# Designing a minibinder against the LeuA allosteric domain

The target is a Mycobacteriaceae protein containing the allosteric (dimerisation) domain of 2-isopropylmalate synthase, LeuA.

Target sequence: MPYLASTTPPPSTLVDAALPRGLRDRTAGMSWEAVLAAHGPTVGPLRLSGWKSSEPRHQGRRPWLGHRKFQATLAIGDLICNASVAAGGPVAALTEMLYEHGFPVEMLEFHQRDAGTQTVTFVHGSNGLRDEWAVGWDSDATQSALRAVVACANRVCA

Starting binder, 85 residues: MDREELYKLLRNPEERAKFLDRKVKNEDYNVIFVILDRLHSEDSDLFEDLFIDIIKRPNKELLERFKNFAIAFFGFDEEEFEELV

In silico complex, binder last:
């Protein structure tokens, strides 16, 4: 379950101060609960049920160019798919897996905020035809980001 | 400015520094990071040049935001990133 977001959303007082400008503009006048309902983790055709990365990371003199193998279990409607890619990091890996499975989303903006014991991630993504904002959260920063990306992909590709 | 024109500008170290100065002044950090992500797959040498210029800047907000981005997109853990800056 570490790759799934926590069920307890962060308090509104922390998020109001942290909302990215583009999201705030689209959600003017909405309560925090309404923002989460509209942009947060959603039930959609795409679900992430398994996530793992291999170690060790390559440790050459240019670590920013290193790659790891990432594996995911994706549910797309009733279909279960296993995906594996090599990438630098988890969001890059998930984005590539989603592209390969019919959810092409380019991340236009990526924002993370501390929210007490949790991390909140806001993403702005596009498939070239639509652009959407999504929000995810978790106590682990990587899982927070993965939840936001999945939510974004469901919204962009709906 | 189209992508080819932008990359030509960024290949010049002095112009790259001016670009970063403007984006940081305007708090357009996300523009920097999106460009860097595109370069990761498209031009690893320019990616490295931009990456290094970002981490060398003495701007705490930029580096904090970049740390979160680098962990998510480039696979650093927090300790690895802190050793670079």
């Amino acid at each position: 379950m570490p790759y799934l977001a926590s069920t307890t959303p962060p308090p509104s007082t922390l998020v109001d101060a942290a909302l990215p400008r583009g999201l705030r503009d689209r959600t003017a006048g909405m309560s925090w609960e309404a923002v989460l309902a509209a942009h947060g983790p959603t039930v959609g055709p795409l679900r992430l049920s398994g996530w793992k990365s291999s170690e060790p990371r390559h440790q050459g003199r240019r670590p920013w160019l290193g790659h790891r193998k990432f594996q995911a279990t994706l549910a797309i409607g009733d279909l279960i798919c296993n995906a594996s890619v090599a990438a630098g990091g988890p969001v890059a890996a998930l984005t590539e897996m989603l592209y390969e499975h019919g959810f092409p989303v380019e991340m236009l903006e990526f924002h993370q905020r501390d929210a007490g014991t949790q991390t909140v991630t806001f993403v702005h993504g596009s498939n070239g035809l639509r652009d959407e904002w999504a929000v995810g959260w978790d106590s682990d920063a990587t899982q927070s980001a993965l939840r936001a990306v999945v939510a974004c992909a469901n919204r962009v590709c709906a | 400015m189209d992508r080819e024109e932008l990359y030509k500008l960024l290949r010049n170290p002095e112009e790259r520094a001016k670009f970063l100065d403007r984006k940081v002044k305007n708090e357009d950090y996300n523009v920097i990071f999106v460009i860097l992500d595109r370069l990761h797959s498209e031009d690893s040498d320019l990616f490295e040049d931009l990456f290094i210029d970002i981490i060398k800047r003495p701007n705490k907000e930029l580096l904090e935001r970049f740390k979160n981005f680098a962990i998510a997109f480039f696979g650093f853990d927090e300790e690895e990133f802190e050793e670079l800056v």

The site includes a target strand around L108 and F110, a helix bearing V91, and a patch around R62 and W64. Binder helices 3 and 5 meet the strand, with the end of helix 5 reaching V91, while helices 4 and 6 face W64.

All structures and binding effects here are computed, so however plausible they seem, none has been measured. Each variant is compared with the parent sequence, the best design up to that point, and all mutations are in the binder.

## The end of helix 5 and the W64 patch

What happens with A72G and G75K, in helix 5 and the following loop?

Result: Predicted affinity falls. In the parent, A72 rests against target V91 and F110, and the G75 backbone hydrogen-bonds to target R68 and G88. The variant has no reliable bound structure. Glycine may loosen the helix, or lysine may strain the turn.

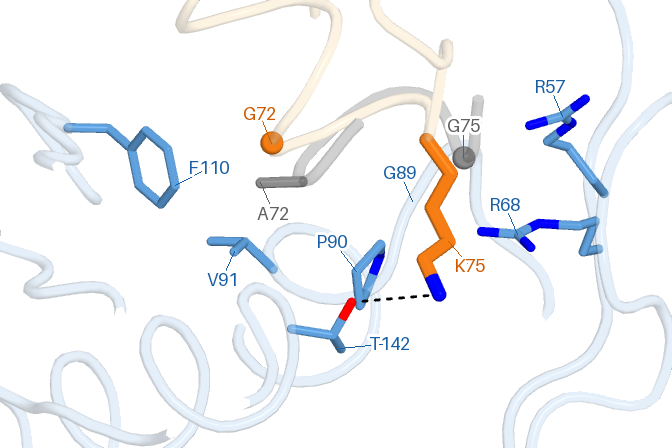
A72G and G75K near target R68, V91 and F110, with old side chains gray, new ones orange and target residues blue. These views use one predicted model apiece and draw its polar contacts as dashes; only those that persist from model to model count as bonds in the text.

How do E78A and E80Y in helix 6 affect binding?

Result: The pair is predicted to strengthen binding and is carried forward. Binder E80 only grazes target R57 and Q59, whereas Y80 packs against target H58 and P63, both plausible partners for an aromatic ring. Position 78 makes no lasting contact either way, though an indirect contribution remains possible.

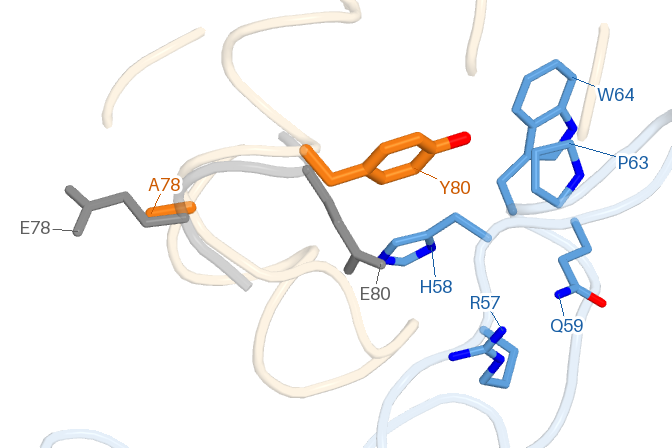
E80Y and E78A, with target R57, H58, Q59 and P63.

What follows from F74L and F76W, where helix 5 runs into the loop?

Result: Predicted affinity drops. Binder F74 originally brushes target W64, G88 and G89, while F76 lies against W64. The variant cannot be placed with confidence, so a poorer fit of the reshaped side chains is only an inference.

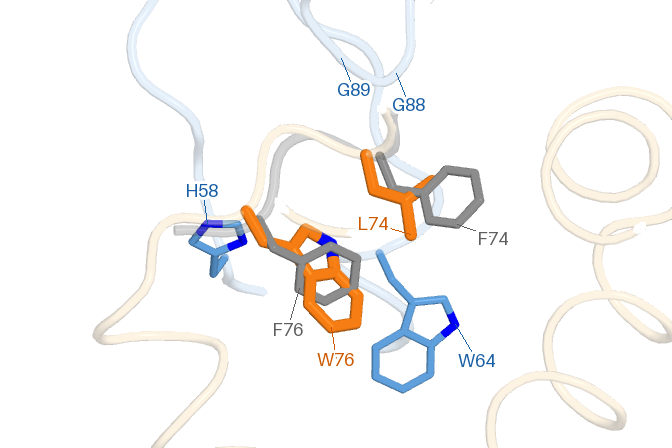
F74L and F76W beside target H58, W64, G88 and G89.

How does the binder fare with A72I and the loop mutation D77P?

Result: Predicted affinity falls sharply, and no dependable pose emerges. Branched isoleucine may crowd target V91 and F110, where alanine fits. Binder D77 hardly touches target H58, but proline could distort the loop by restricting its backbone.

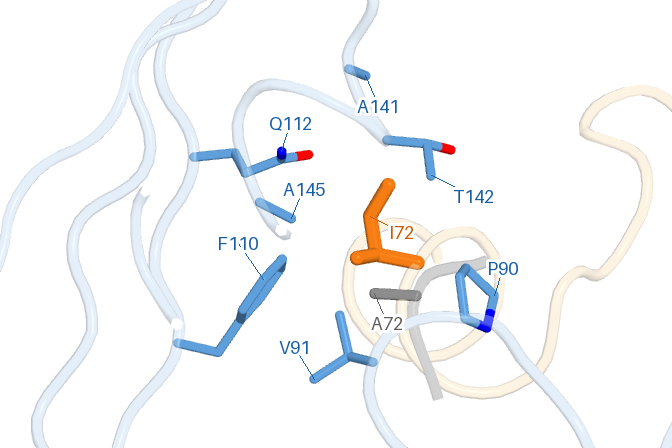
A72I among target P90, V91, F110 and Q112.

What do S44T and E48P do in helix 4?

Result: They are predicted to weaken binding greatly. In the parent, S44 contacts target R62 and L65, while E48 forms a salt bridge with R62 and leans on target W64. The new arrangement is uncertain, but proline removes the charge and probably disrupts the helix.

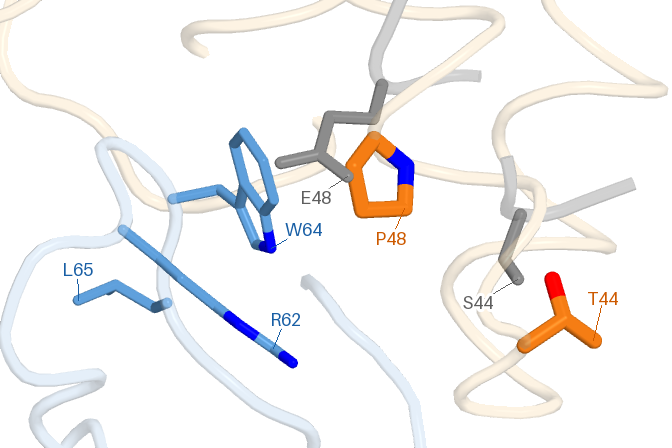
S44T and E48P facing target R62, W64 and L65.

## The target strand and the surface around V91

What is the effect of D37K in helix 3 with N68S in helix 5?

Result: Predicted affinity rises greatly, and both mutations join the parent sequence. Binder D37 has no steady partner, but K37 forms a salt bridge with target E106. S68 only skims target Q112, where asparagine packed, and binder F73 gains contact with target A92. Better charge matching and a closer seating of helix 5 may both contribute.

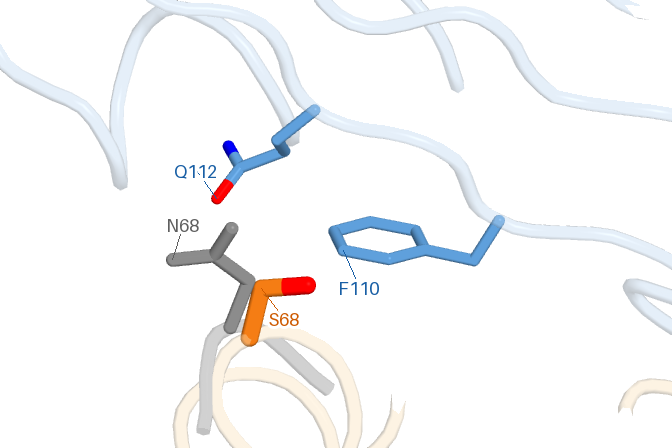
N68S next to target F110 and Q112.

What if F74L is paired with F76L?

Result: Binding is predicted to weaken markedly. The leucines keep similar neighbours, with L76 resting on target P63 and W64. Elsewhere, binder F73 loses target F110 and binder R38 loses its salt bridge to target E106, although other salt bridges appear. The two rings may help position the wider binding face.

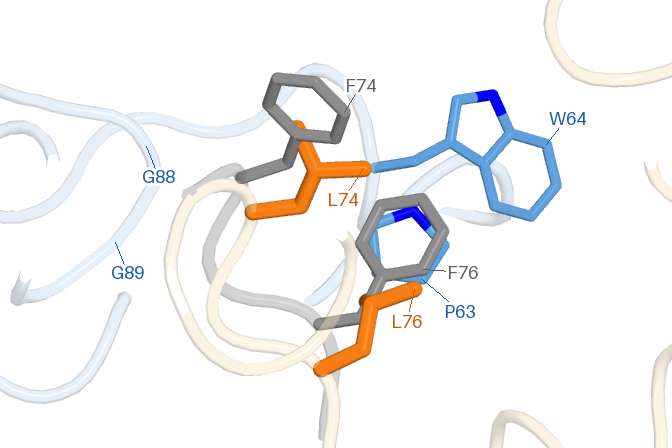
F74L and F76L alongside target P63, W64, G88 and G89.

Where do R38N in helix 3 and F74S in helix 5 lead?

Result: There is a large fall in predicted affinity. Neutral N38 cannot keep the salt bridge to target E106. S74, like the phenylalanine before it, touches the target only lightly, so any cost there may lie in the binder's own packing.

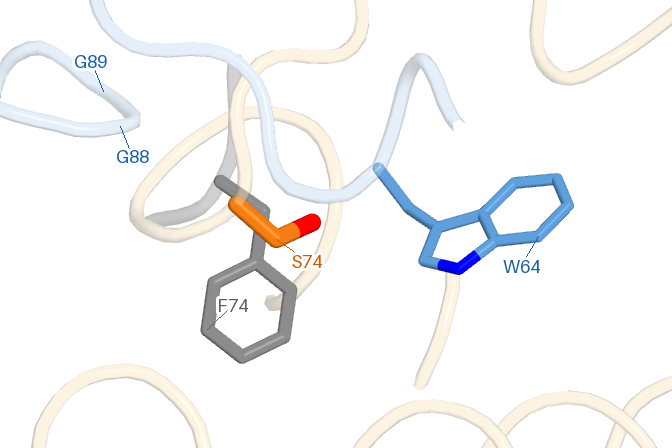
F74S near target W64, G88 and G89.

What comes of the neighbouring mutations A72F and F73L?

Result: Predicted affinity falls steeply. The parent's F73 nestles among target V91, A92, M107 and F110, and the variant yields no trustworthy pose. Leucine may underfill that hydrophobic surface, while a ring at binder position 72 may be too bulky.

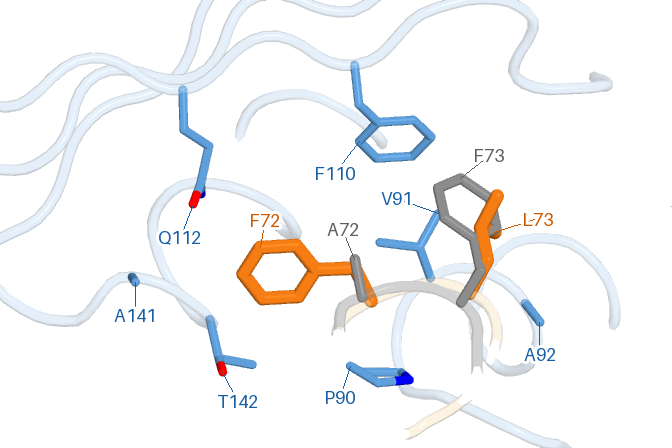
A72F and F73L with target V91, A92, F110 and Q112.

How does N30Q in helix 3 combine with A72L?

Result: The combination is predicted to weaken binding substantially. Binder L72 keeps its backbone hydrogen bond to target V91, but its packing shifts from target V91 and F110 to Q112 and A145. Binder Q30 lacks asparagine's hydrogen bond to target E109, and binder V34, R38 and F73 also lose contacts. This suggests that the larger side chains displace the helices.

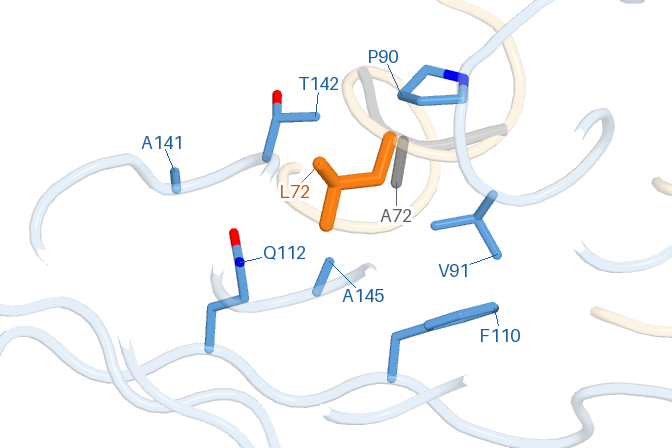
A72L amid target V91, F110, Q112 and A145.

## The R62 region and the strand around H111

What happens with D45E in helix 4 and Y80E in helix 6?

Result: Predicted affinity rises, so both are kept, returning position 80 to its starting residue. Binder E45 lacks aspartate's salt bridge to target R62, and E80 gives up packing on target P63, which binder F76 now contacts. These changes do not readily explain the gain, but they caution against crediting tyrosine for the earlier one.

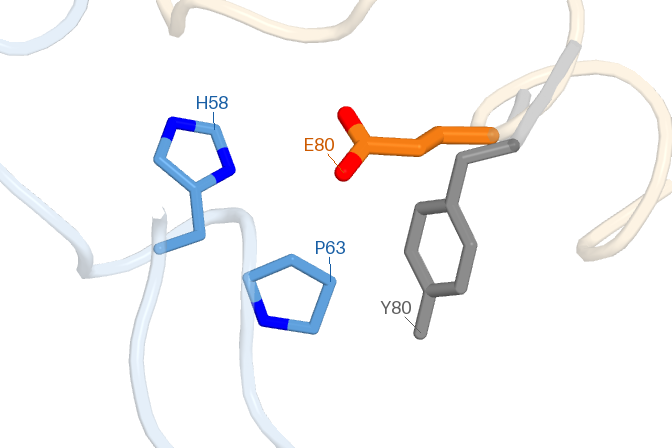
Y80E beside target H58 and P63.

How do N30G and F69L, in helices 3 and 5, compare with the parent sequence?

Result: They lower predicted affinity. Binder G30 loses the hydrogen bond and packing with target E109, while L69 still meets target F110. Binder F33 gains strand contacts, but the bridge from binder R38 to target E106 disappears. Glycine may also make helix 3 less stable.

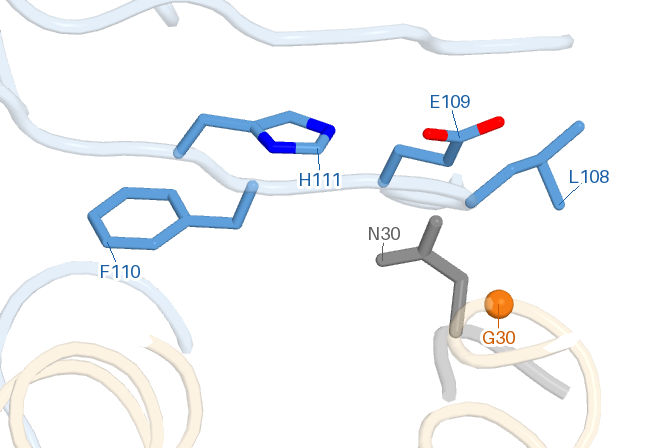
N30G opposite target L108, E109, F110 and H111.

What does replacing two arginines, through R38Y and R65V, do?

Result: Binding is predicted to become much weaker. Binder Y38 has no stable contact in place of the salt bridge to target E106. V65 touches target H111, but its nonpolar side chain cannot keep the hydrogen bond. Binder N30 also loses its bond to target E109, so the cost may come from fewer polar links along the strand.

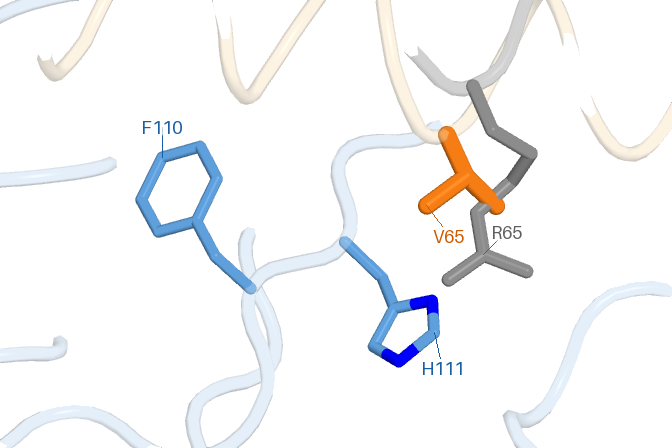
R65V near target F110 and H111.

What about H40Y in helix 3 together with R65S?

Result: Predicted affinity holds about steady, and the parent stays. Binder position 40 trades a hydrogen bond to the backbone of target W64 for one to G66, adding packing on target H67 and G88. Binder S65 loses the link to target H111. Gains and losses may cancel.

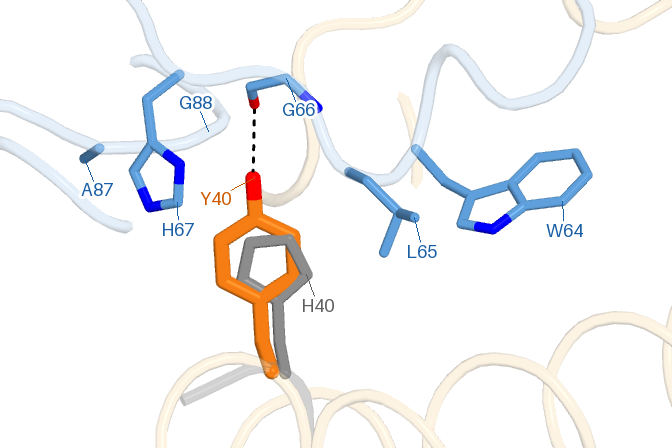
H40Y with target W64, G66, H67 and G88.

How does binding respond to E48V and R65H?

Result: It is predicted to weaken. Binder V48 lies against target W64 and L65 but lacks glutamate's salt bridge to target R62 and hydrogen bond to W64. Binder H65 bonds to the backbone of target F110 instead of to H111, and binder F69 loses its packing on F110. As with proline, losing the acidic group at position 48 is a plausible cost.

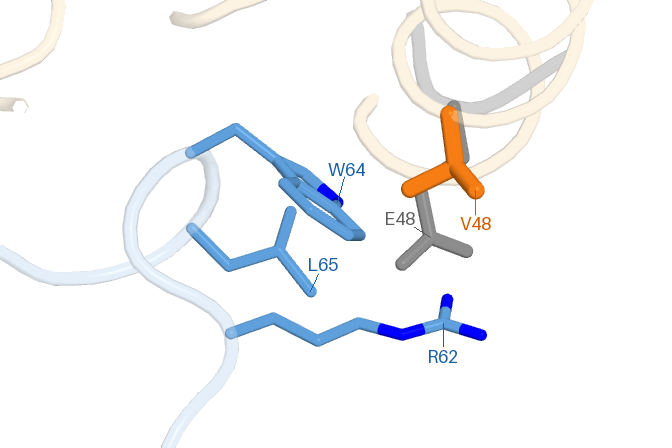
E48V facing target R62, W64 and L65.

What happens when R65S accompanies F33Q in helix 3?

Result: Predicted affinity rises, and this variant becomes the parent sequence. Binder F33 has no steady contact, whereas Q33 hydrogen-bonds to the backbone of target F110, and S65 now bonds to target H111 and R113. Binder N26 and E27 engage the target helix bearing R21 and R24, although binder N30, V34 and K37 lose strand interactions. Glutamine's amide plausibly suits an exposed strand backbone, but neither mutation is tested alone.

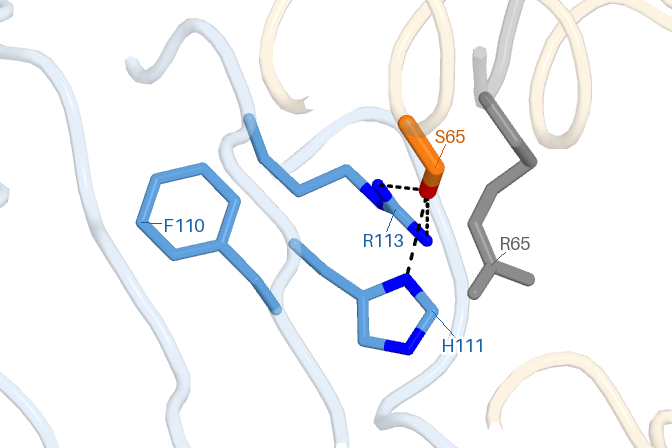
R65S alongside target F110, H111 and R113.

## The R21 helix and the face of binder helix 5

What is the effect of N26L in helix 2 with A72V?

Result: The pair is predicted to weaken binding severely, leaving no reliable pose. The parent's N26 bonds to target R21 through its backbone, which leucine could in principle preserve. Valine favors helices less than alanine and may crowd the close approach to target V91 and A92.

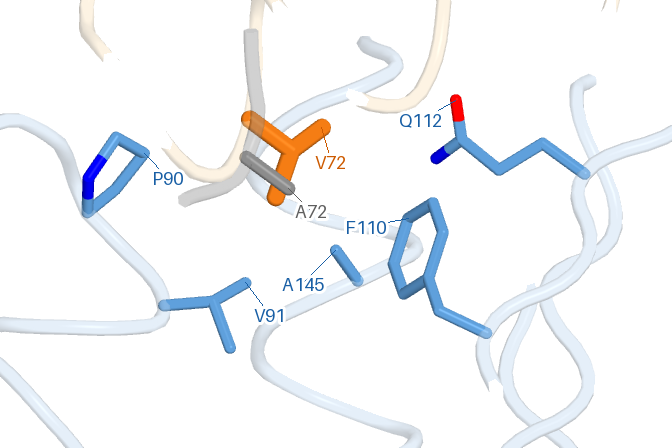
A72V among target P90, V91, F110 and Q112.

How do S65I and S68A in helix 5 fare?

Result: Predicted affinity is essentially unchanged, and the parent is retained. Binder I65 and A68 still pack on target H111 and Q112, respectively, without the serines' hydrogen bonds. Those bonds may add little, or nonpolar packing and alanine's preference for helices may compensate.

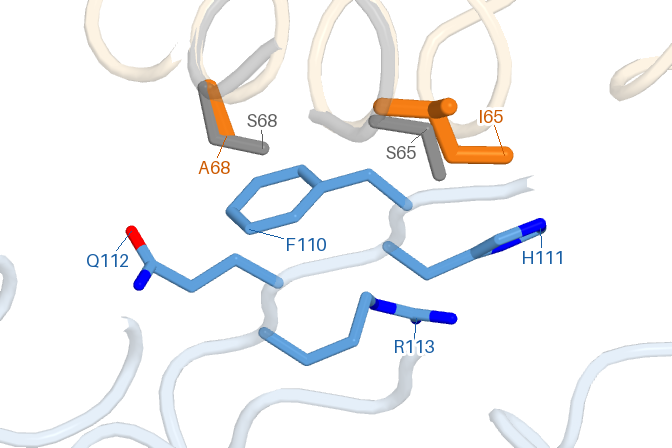
S65I and S68A along target F110, H111, Q112 and R113.

## The whole interface

The best design carries F33Q, D37K, D45E, R65S, N68S and E78A. Its predicted affinity is far higher than that of the start, and its interface is modelled with confidence.

Final sequence: MDREELYKLLRNPEERAKFLDRKVKNEDYNVIQVILKRLHSEDSELFEDLFIDIIKRPNKELLESFKSFAIAFFGFDAEEFEELV

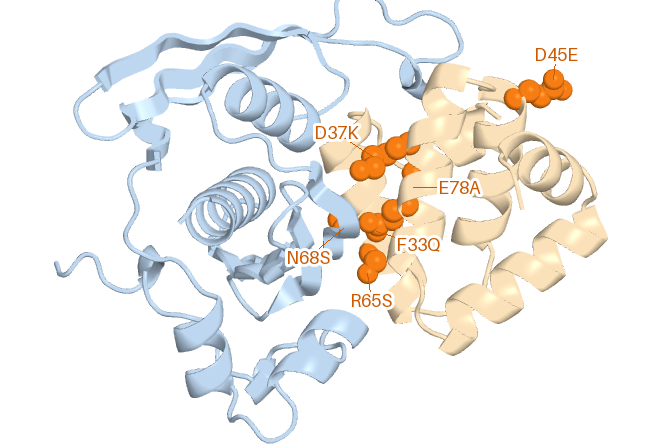
The final complex, with the target pale blue, the binder pale orange and side chains that differ from the start as orange spheres.

The predictions favor a close hydrophobic fit against target V91 and F110, supplied by small A72 and aromatic F73 on the binder, followed by a G75 turn. Every variant replacing A72 has lower predicted affinity, as does every variant replacing binder F74 or F76 near target W64. Because mutations come in pairs, these preferences remain inferences.

Around that core, the predictions favor an acidic binder residue 48 facing target R62 and W64, amides at binder positions 30 and 33 along the strand, lysine at 37 and a small side chain at 68. Position 65 accepts serine or isoleucine. Keeping binder R38 also looks prudent, although its salt bridge is not among the final contacts.

The changes to avoid, on these predictions, are added bulk at binder position 72, loss of the aromatic rings near the end of helix 5, and proline or glycine within the contacting helices.